Nanobody mutations against a Helicobacter dihydroneopterin aldolase/epimerase domain-containing protein

Target sequence: MELCLIIEDLTLDTIIGILPHERIQAQKLHLNAKIFYDYHQEFLDYTHIIEFITNDIHKHKYELLEDLLLNLTKNLKDTFVNITSLYLEVKKPEILKDCIPGASIKRSFV

Starting nanobody, numbered sequentially rather than by an antibody scheme: QVQLVESGGGLVQVGGSLRLSCVVSGSVPNFNATGWYRQAPGKRREMVADIFAGDDIDYAGSVKGRFTISRDNAKKTSYLQMNNVKPEDTGVYYCRLYGLREYWGQGTQVTVSS

This is the structural model for those sequences.
């Protein structure tokens, strides 16, 4: 049986980006996720997922958003083995005055 | 319900040492990942050091080799040992707890005098 864990509007203050000031100054990152998993006897605990996501992002201090998406989805699957597919979206709301740029990934492991 | 309280700030001479402490209190589900940030007047808050599970530590380039982050999980306390301090180390130092929510302390002032 497949269930989906939904995370909407997770906001982090984190090191992200390639510019010299981005390597030391935190900025806001907005994240949305849909995490599909095969349920047998254990639910995917959203507190563990959120803690994993936030720690992964804070620890790795990614440069490109695409690097974040590729690495985080792999690391999530490696840690939570019942994940069957992921949708992950990240946005940098502070970088442009008139729009919010971002990137997303849809990734299947089956 | 979760509070972070920094202490140990103050006046220190160039080349001196100072040890900051951050005690985390309240119902914390996980005390495995903490960090220290600093903010100089008129500047944005910048990362100084973090420590993650398994003692995975990272430092800002400007403090590497001079500062040491550590923790005592039993006391829920994070430490920042500041050695060989420089004038550019002056600022308000904030601890943060990573995890489910973002928690910040109120900050402790460090002033490096020549």
């Amino acid at each position: 049986m497949e269930l989906c864990l939904i995370i909407e509007d997770l906001t982090l203050d984190t090191i992200i980006g390639i510019l010299p000031h981005e390597r030391i100054q935190a900025q806001k990152l907005h994240l949305n996720a849909k995490i599909f998993y095969d349920y047998h006897q254990e639910f995917l605990d959203y507190t563990h997922i959120i803690e994993f996501i936030t720690n992964d992002i804070h620890k790795h201090k990614y440069e490109l958003l695409e690097d974040l998406l590729l690495n985080l989805t792999k690391n999530l699957k490696d840690t939570f083995v019942n994940i069957t597919s992921l949708y992950l979206e990240v946005k940098k709301p502070e970088i442009l005055k008139d729009c919010i740029p971002g990137a997303s990934i849809k990734r299947s492991f089956v | 319900q979760v509070q972070l309280v920094e202490s140990g700030g103050g006046l220190v001479q160039v080349g001196g040492s100072l040890r900051l402490s951050c005690v985390v209190s309240g119902s914390v589900p996980n005390f495995n990942a903490t960090g220290w940030y600093r903010q100089a007047p008129g500047k944005r808050r910048e990362m100084v050091a973090d420590i993650f599970a398994g003692d995975d530590i990272d430092y800002a380039g400007s403090v590497k080799g001079r500062f040491t982050i550590s923790r005592d999980n039993a006391k829920k306390t994070s430490y920042l040992q500041m050695n060989n301090v420089k004038p550019e180390d002056t600022g308000v130092y904030y601890c943060r707890l990573y995890g489910l929510r973002e928690y910040w302390g109120q900050g402790t002032q460090v002033t490096v005098s020549s």

Every structure and outcome here comes from computation, not from an assay.

Is binding better after D56Y/R96K, or not? It is predicted to be far worse. In the reference, for now the starting nanobody, D56 in CDR2 forms a salt bridge with target K59, and R96 in CDR3 hydrogen-bonds to the backbone of target D13. Tyrosine drops the charge, and lysine offers fewer hydrogen-bonding options than arginine. The mutant has no reliable pose, and either change could be responsible.

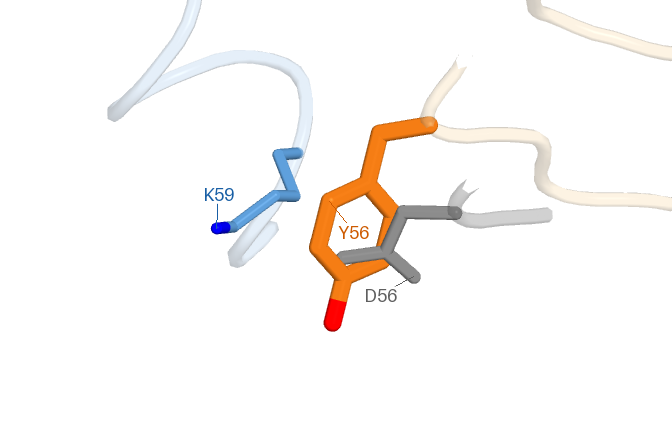
D56Y beside target K59, with the old side chain gray, the new one orange and target residues blue. Here and below, any dashes link polar atoms that lie close in one sampled model; the text goes by what most predictions agree on, which may be fewer bonds.

How does F52I fare against the target, compared with the reference? It fares much worse in the prediction. F52, in CDR2, rests on H58 and K59 of a target helix, whereas the isoleucine mutant cannot be placed with confidence. A flat ring probably covers the histidine and the lysine's hydrocarbon stem in a way that a short, branched side chain cannot.

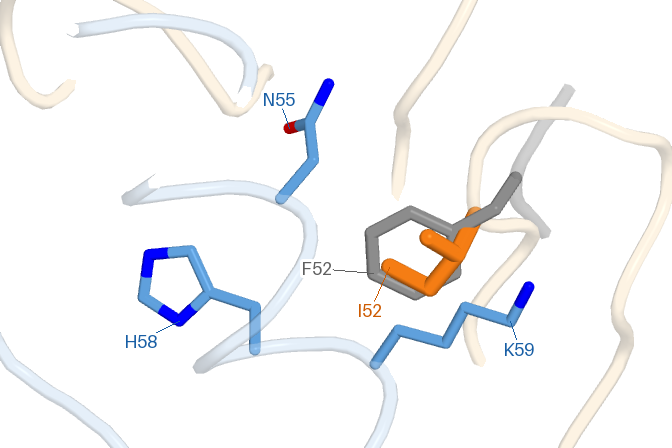
F52I laid onto the reference pose, with target N55, H58 and K59.

Would swapping the reference for F52Y/R96K improve our hit? No, it is a large computed setback. Both mutations look conservative: one adds a hydroxyl to the ring on target H58 and K59, and the other keeps a positive charge near target D13. Yet no dependable pose emerges. R96K has now appeared in two poor mutants, but never alone.

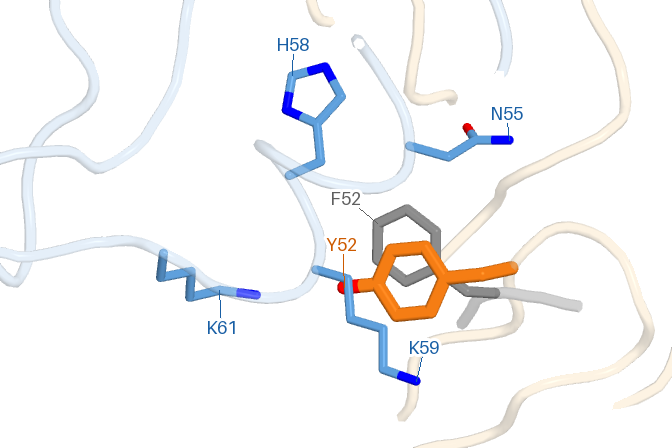
F52Y with target N55, H58, K59 and K61.

Is G99H/E102Y something we would regret ordering? Probably, since predicted binding falls sharply. In CDR3, the backbone of G99 hydrogen-bonds to target T54, and E102 lies against target L12. Two rings add considerable bulk to this loop and may crowd it, though the mutant's placement is too uncertain to show that.

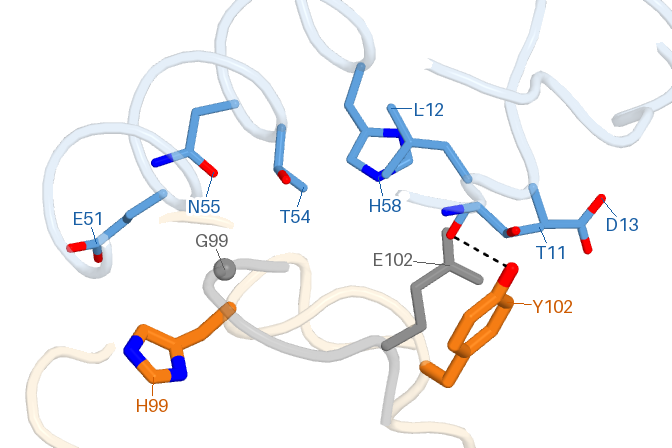
G99H/E102Y with target residues including L12, D13, T54 and H58.

Suppose someone claims that R96T/Y98L would impair recognition of the target. Is that true? True, and severely, according to the prediction. Threonine is probably too short to replace R96's hydrogen bond to the target D13 backbone, and leucine removes the CDR3 ring that Y98 sets against target H58. With no credible pose, we cannot apportion the damage.

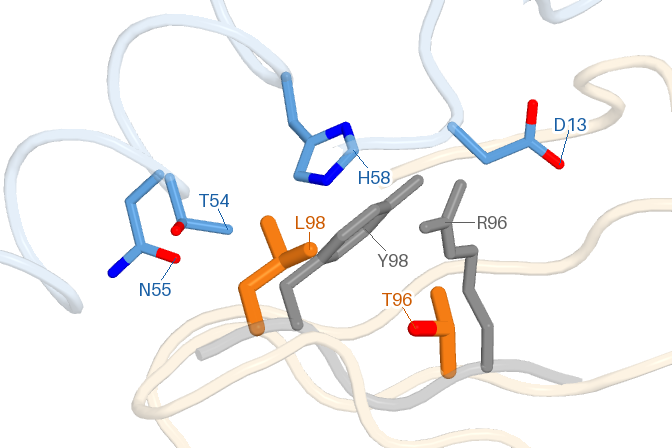
R96T/Y98L with target D13, T54, N55 and H58.

Is D50N likely to make the binder stickier? No, it is expected to be less sticky. D50 in CDR2 forms a salt bridge with K61, in a target loop. Asparagine is nearly the same shape but neutral, and it holds no lasting contact; binder D56 also stops packing on target K59. This single mutation suggests that the charge itself matters.

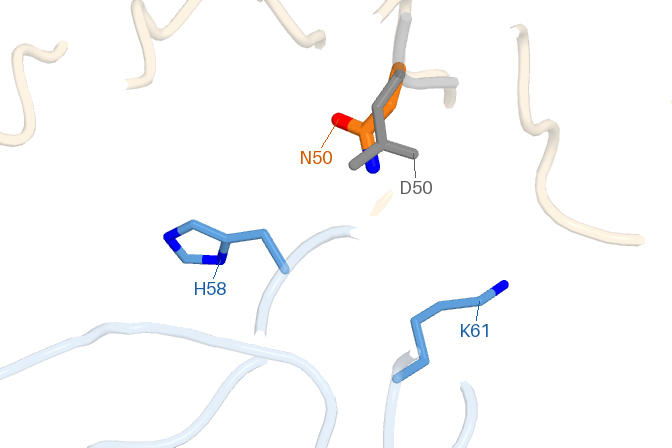
D50N with target H58 and K61.

Does binding improve after F52Y/Y98R, or not? It does not; the computed result is far worse. The reference has both F52 and Y98 against target H58, so this mutant alters two partners of one histidine and is left without a trustworthy pose. Arginine may be unwelcome near the target's lysines, but the tyrosine's hydroxyl could also be at fault.

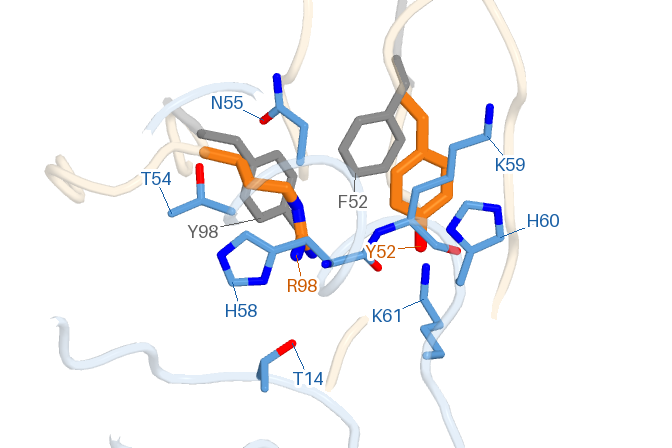
F52Y/Y98R laid onto the reference pose, with target residues including H58, K59 and K61.

How does E102R compare with the reference? It is predicted to fare worse. The glutamate packs against target L12, while the arginine packs against T11 and forms a salt bridge with D13 in a target strand. That looks attractive, and the contacts do not explain the decline. A new salt bridge does not guarantee a better design.

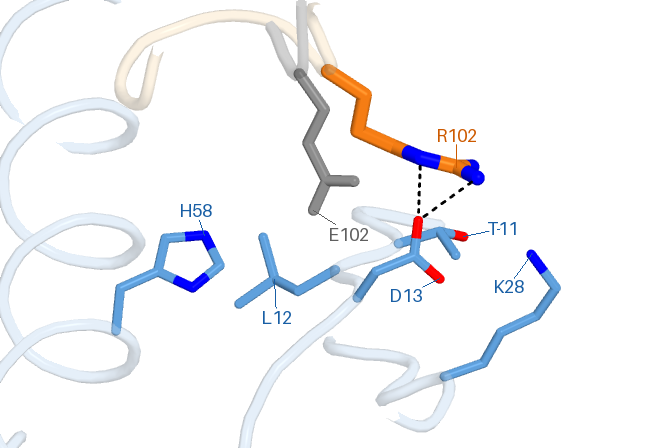
E102R with target residues including T11, L12 and D13.

Would trading the reference for D56N/G99S be an improvement? No, the modelled setback is large. Asparagine cannot keep D56's salt bridge to target K59, and serine puts a side chain where G99 brings its backbone up to target T54. Glycine can adopt backbone angles that other residues resist, so either modest change might explain why no convincing pose is found.

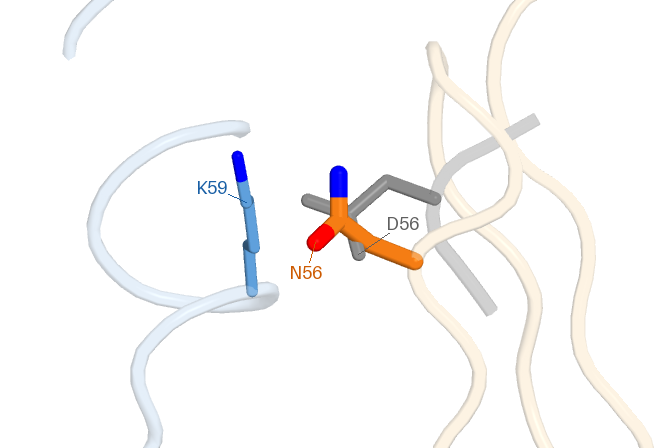
D56N beside target K59.

Would we be sorry to have ordered Y98P/G99M? Very likely, as binding is predicted to be much poorer. Proline removes the ring on target H58 and constrains the backbone, while methionine replaces the flexible glycine at target T54. Together they may reshape CDR3, but the complex is too uncertain to tell.

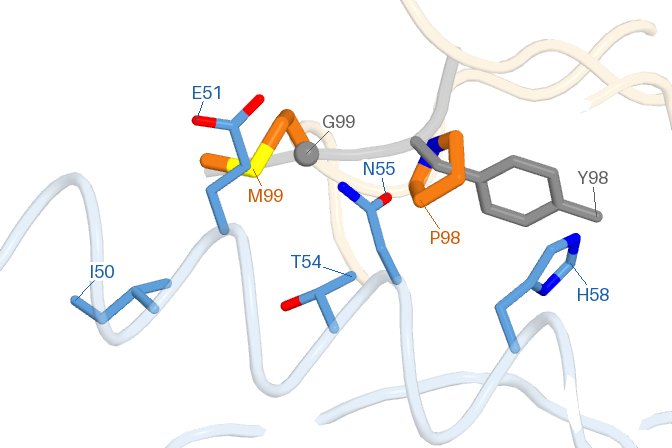
Y98P/G99M with target I50, E51, T54, N55 and H58.

G99Y would impair recognition: true or false? True, in the prediction. The tyrosine packs on target E51, but the backbone hydrogen bond to T54 is gone. Elsewhere, binder D56 loses its packing on target K59, and binder E102 comes close to the like-charged target D13. Making room for the ring seems to shift the interface at a net cost.

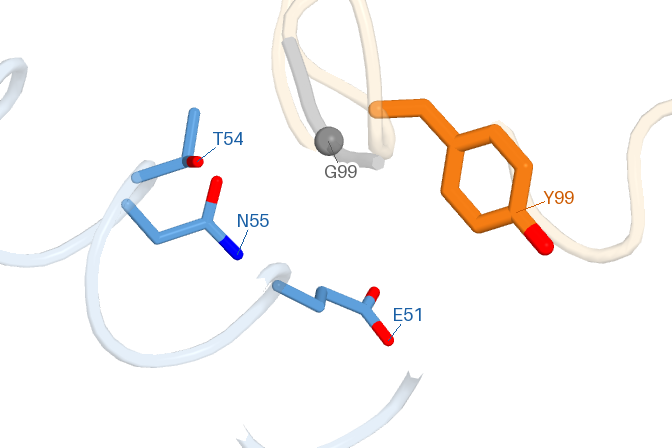
G99Y with target E51, T54 and N55.

Should we expect D56S/R96S to be stickier? No, it is predicted to be far less sticky. Small, neutral serines replace both the salt bridge partner of target K59 and the long side chain that reaches the target D13 backbone. No pose is well supported. Once again, changing both positions hides which matters more.

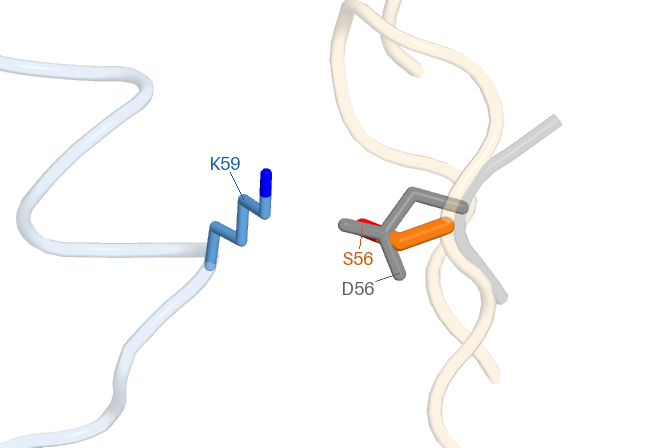
D56S laid onto the reference pose, beside target K59.

Is binding better after P29Y/D58W, or not? Better, yes, by computation. In CDR1, P29 only grazes target E51, whereas tyrosine packs against it. In CDR2, D58 gives up a salt bridge with target K61, and tryptophan packs on that lysine instead. Covering the lysine's stem while binder D50 supplies the countercharge may be a good arrangement, though neither mutation can take the credit alone. This mutant becomes the reference.

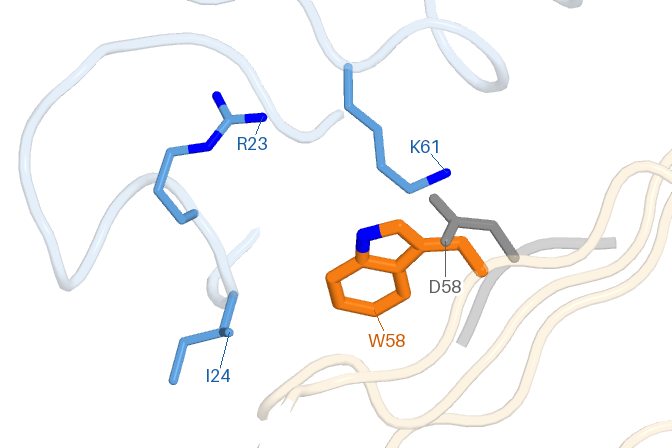
D58W with target R23, I24 and K61.

How does F52L fare against this new reference? Its predicted binding is far worse. F52 here lies across target N55, H58 and K59, and with leucine the nanobody has no reliable placement. Leucine and isoleucine are both hydrophobic, so their shared result suggests that this helix surface needs the breadth of a ring as well.

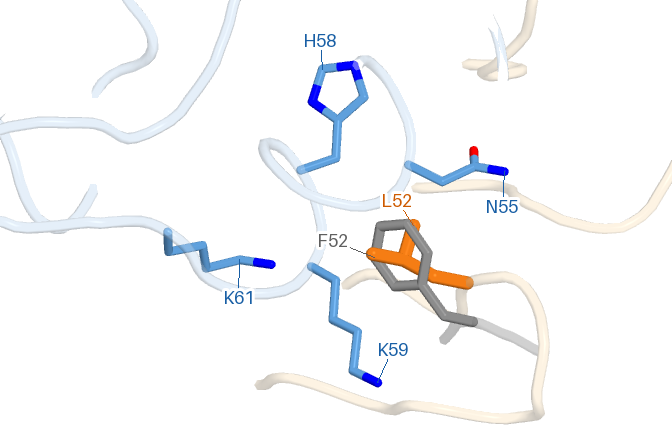
F52L with target N55, H58, K59 and K61.

Would replacing the reference with Y29N/Y98E improve our hit? No, it is a major predicted setback. The mutant loses one ring on target E51 and another on target H58, and its pose is unresolved. The smaller polar replacements probably cover less of the helix, and glutamate may also be repelled by nearby acids.

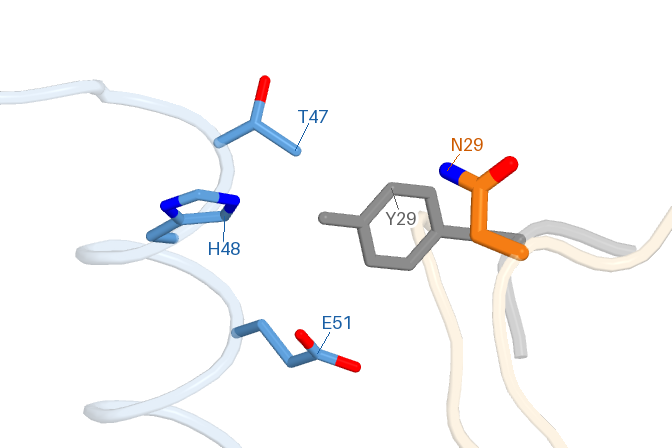
Y29N laid onto the reference pose, with target T47, H48 and E51.

Is F52W an order we would regret? No, it improves predicted binding. Tryptophan packs on the same target residues as phenylalanine: N55, H58 and K59. The gain presumably comes from covering them more fully with a larger aromatic face, which fits the poor showing of the aliphatic side chains. F52W joins P29Y/D58W in the reference.

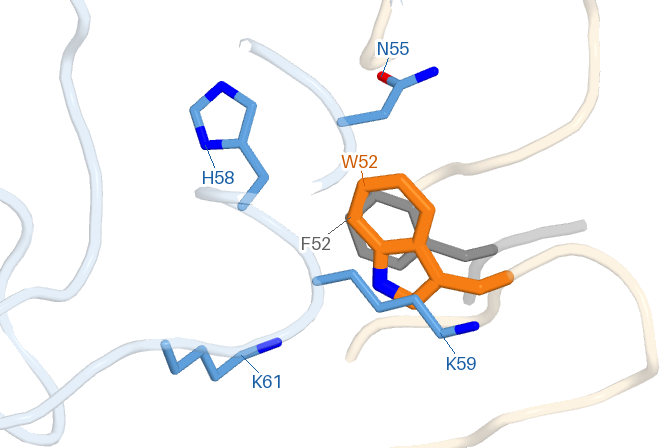
F52W with target N55, H58, K59 and K61.

Is it true that E102Y would impair recognition? Yes, the computed impairment is large. In the current reference, E102 packs against target H58 and hydrogen-bonds to it. Tyrosine instead lies on target L12 and D13, with a hydrogen bond to the D13 backbone. Like arginine earlier, it removes an acid, adds bulk and engages D13, a combination that appears to suit this position poorly.

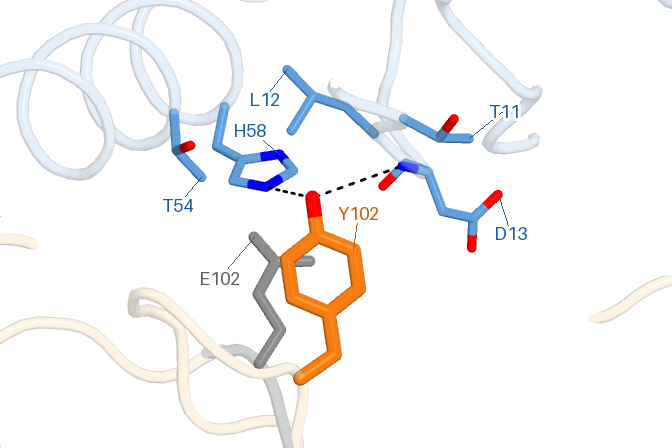
E102Y with target T11, L12, D13, T54 and H58.

Is G54D/E102D likely to make the binder stickier? Yes, it is predicted to be stickier. G54 in CDR2 has no consistent contact, but aspartate there forms a salt bridge with target K59. Binder D56 loses its own bridge to that lysine while still packing on it. The shorter D102 lets go of target H58 and finds no stable partner. D54 may be better placed to pair with K59, but the two mutations are not separated. Both are carried forward.

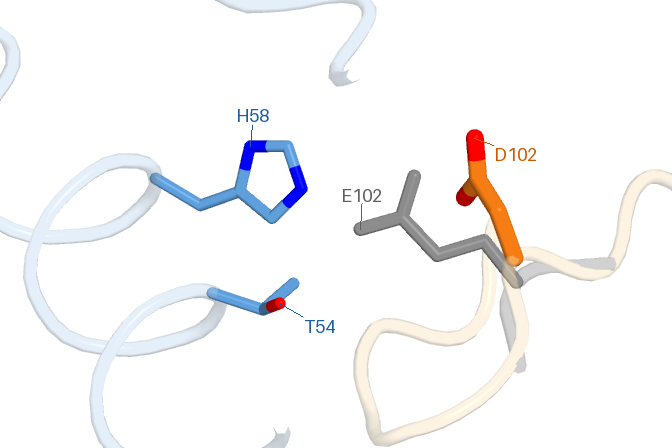
E102D with target T54 and H58.

The best design overall is therefore P29Y/F52W/G54D/D58W/E102D, which is predicted to bind far better than the start and has a confidently modelled interface.

Final nanobody: QVQLVESGGGLVQVGGSLRLSCVVSGSVYNFNATGWYRQAPGKRREMVADIWADDDIWYAGSVKGRFTISRDNAKKTSYLQMNNVKPEDTGVYYCRLYGLRDYWGQGTQVTVSS

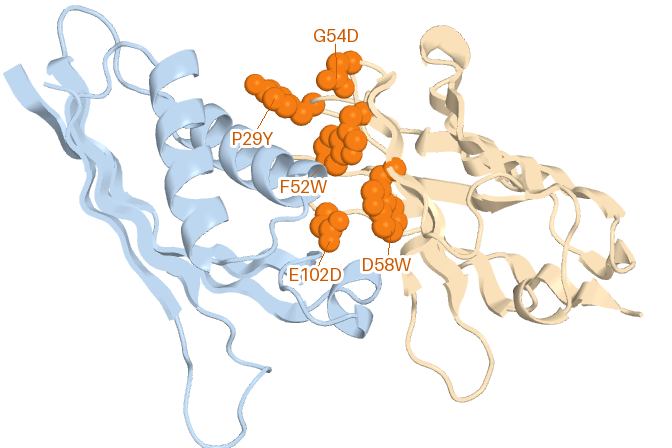
The whole final complex, with the target pale blue, the binder pale orange and side chains that differ from the start as orange spheres.

What, then, does this target want? The predictions favor aromatic side chains along its helix: tryptophan at binder position 52 over target N55, H58 and K59, with Y98 on H58 and Y29 on E51. They also favor giving each of two target lysines an acid and a ring: binder D54 and W52 for K59, and D50 and W58 for K61. The evidence is firmest for W52 and D50, whose positions are tested singly.

The favored design retains binder R96 at the target D13 backbone and D56 against K59, although these, like Y98, are only ever changed in pairs. Its L100 packs on target T47, I50 and E51. In the framework, R44 meets target Q25, E46 meets I24, and M47 packs on I15 and K61 while making a backbone hydrogen bond with I24. None of these four binder residues is varied.

The predictions argue against aliphatic residues at binder position 52, neutralizing D50, adding bulk at G99, and placing arginine or tyrosine at 102, where the favored design has a short acid with no persistent target contact.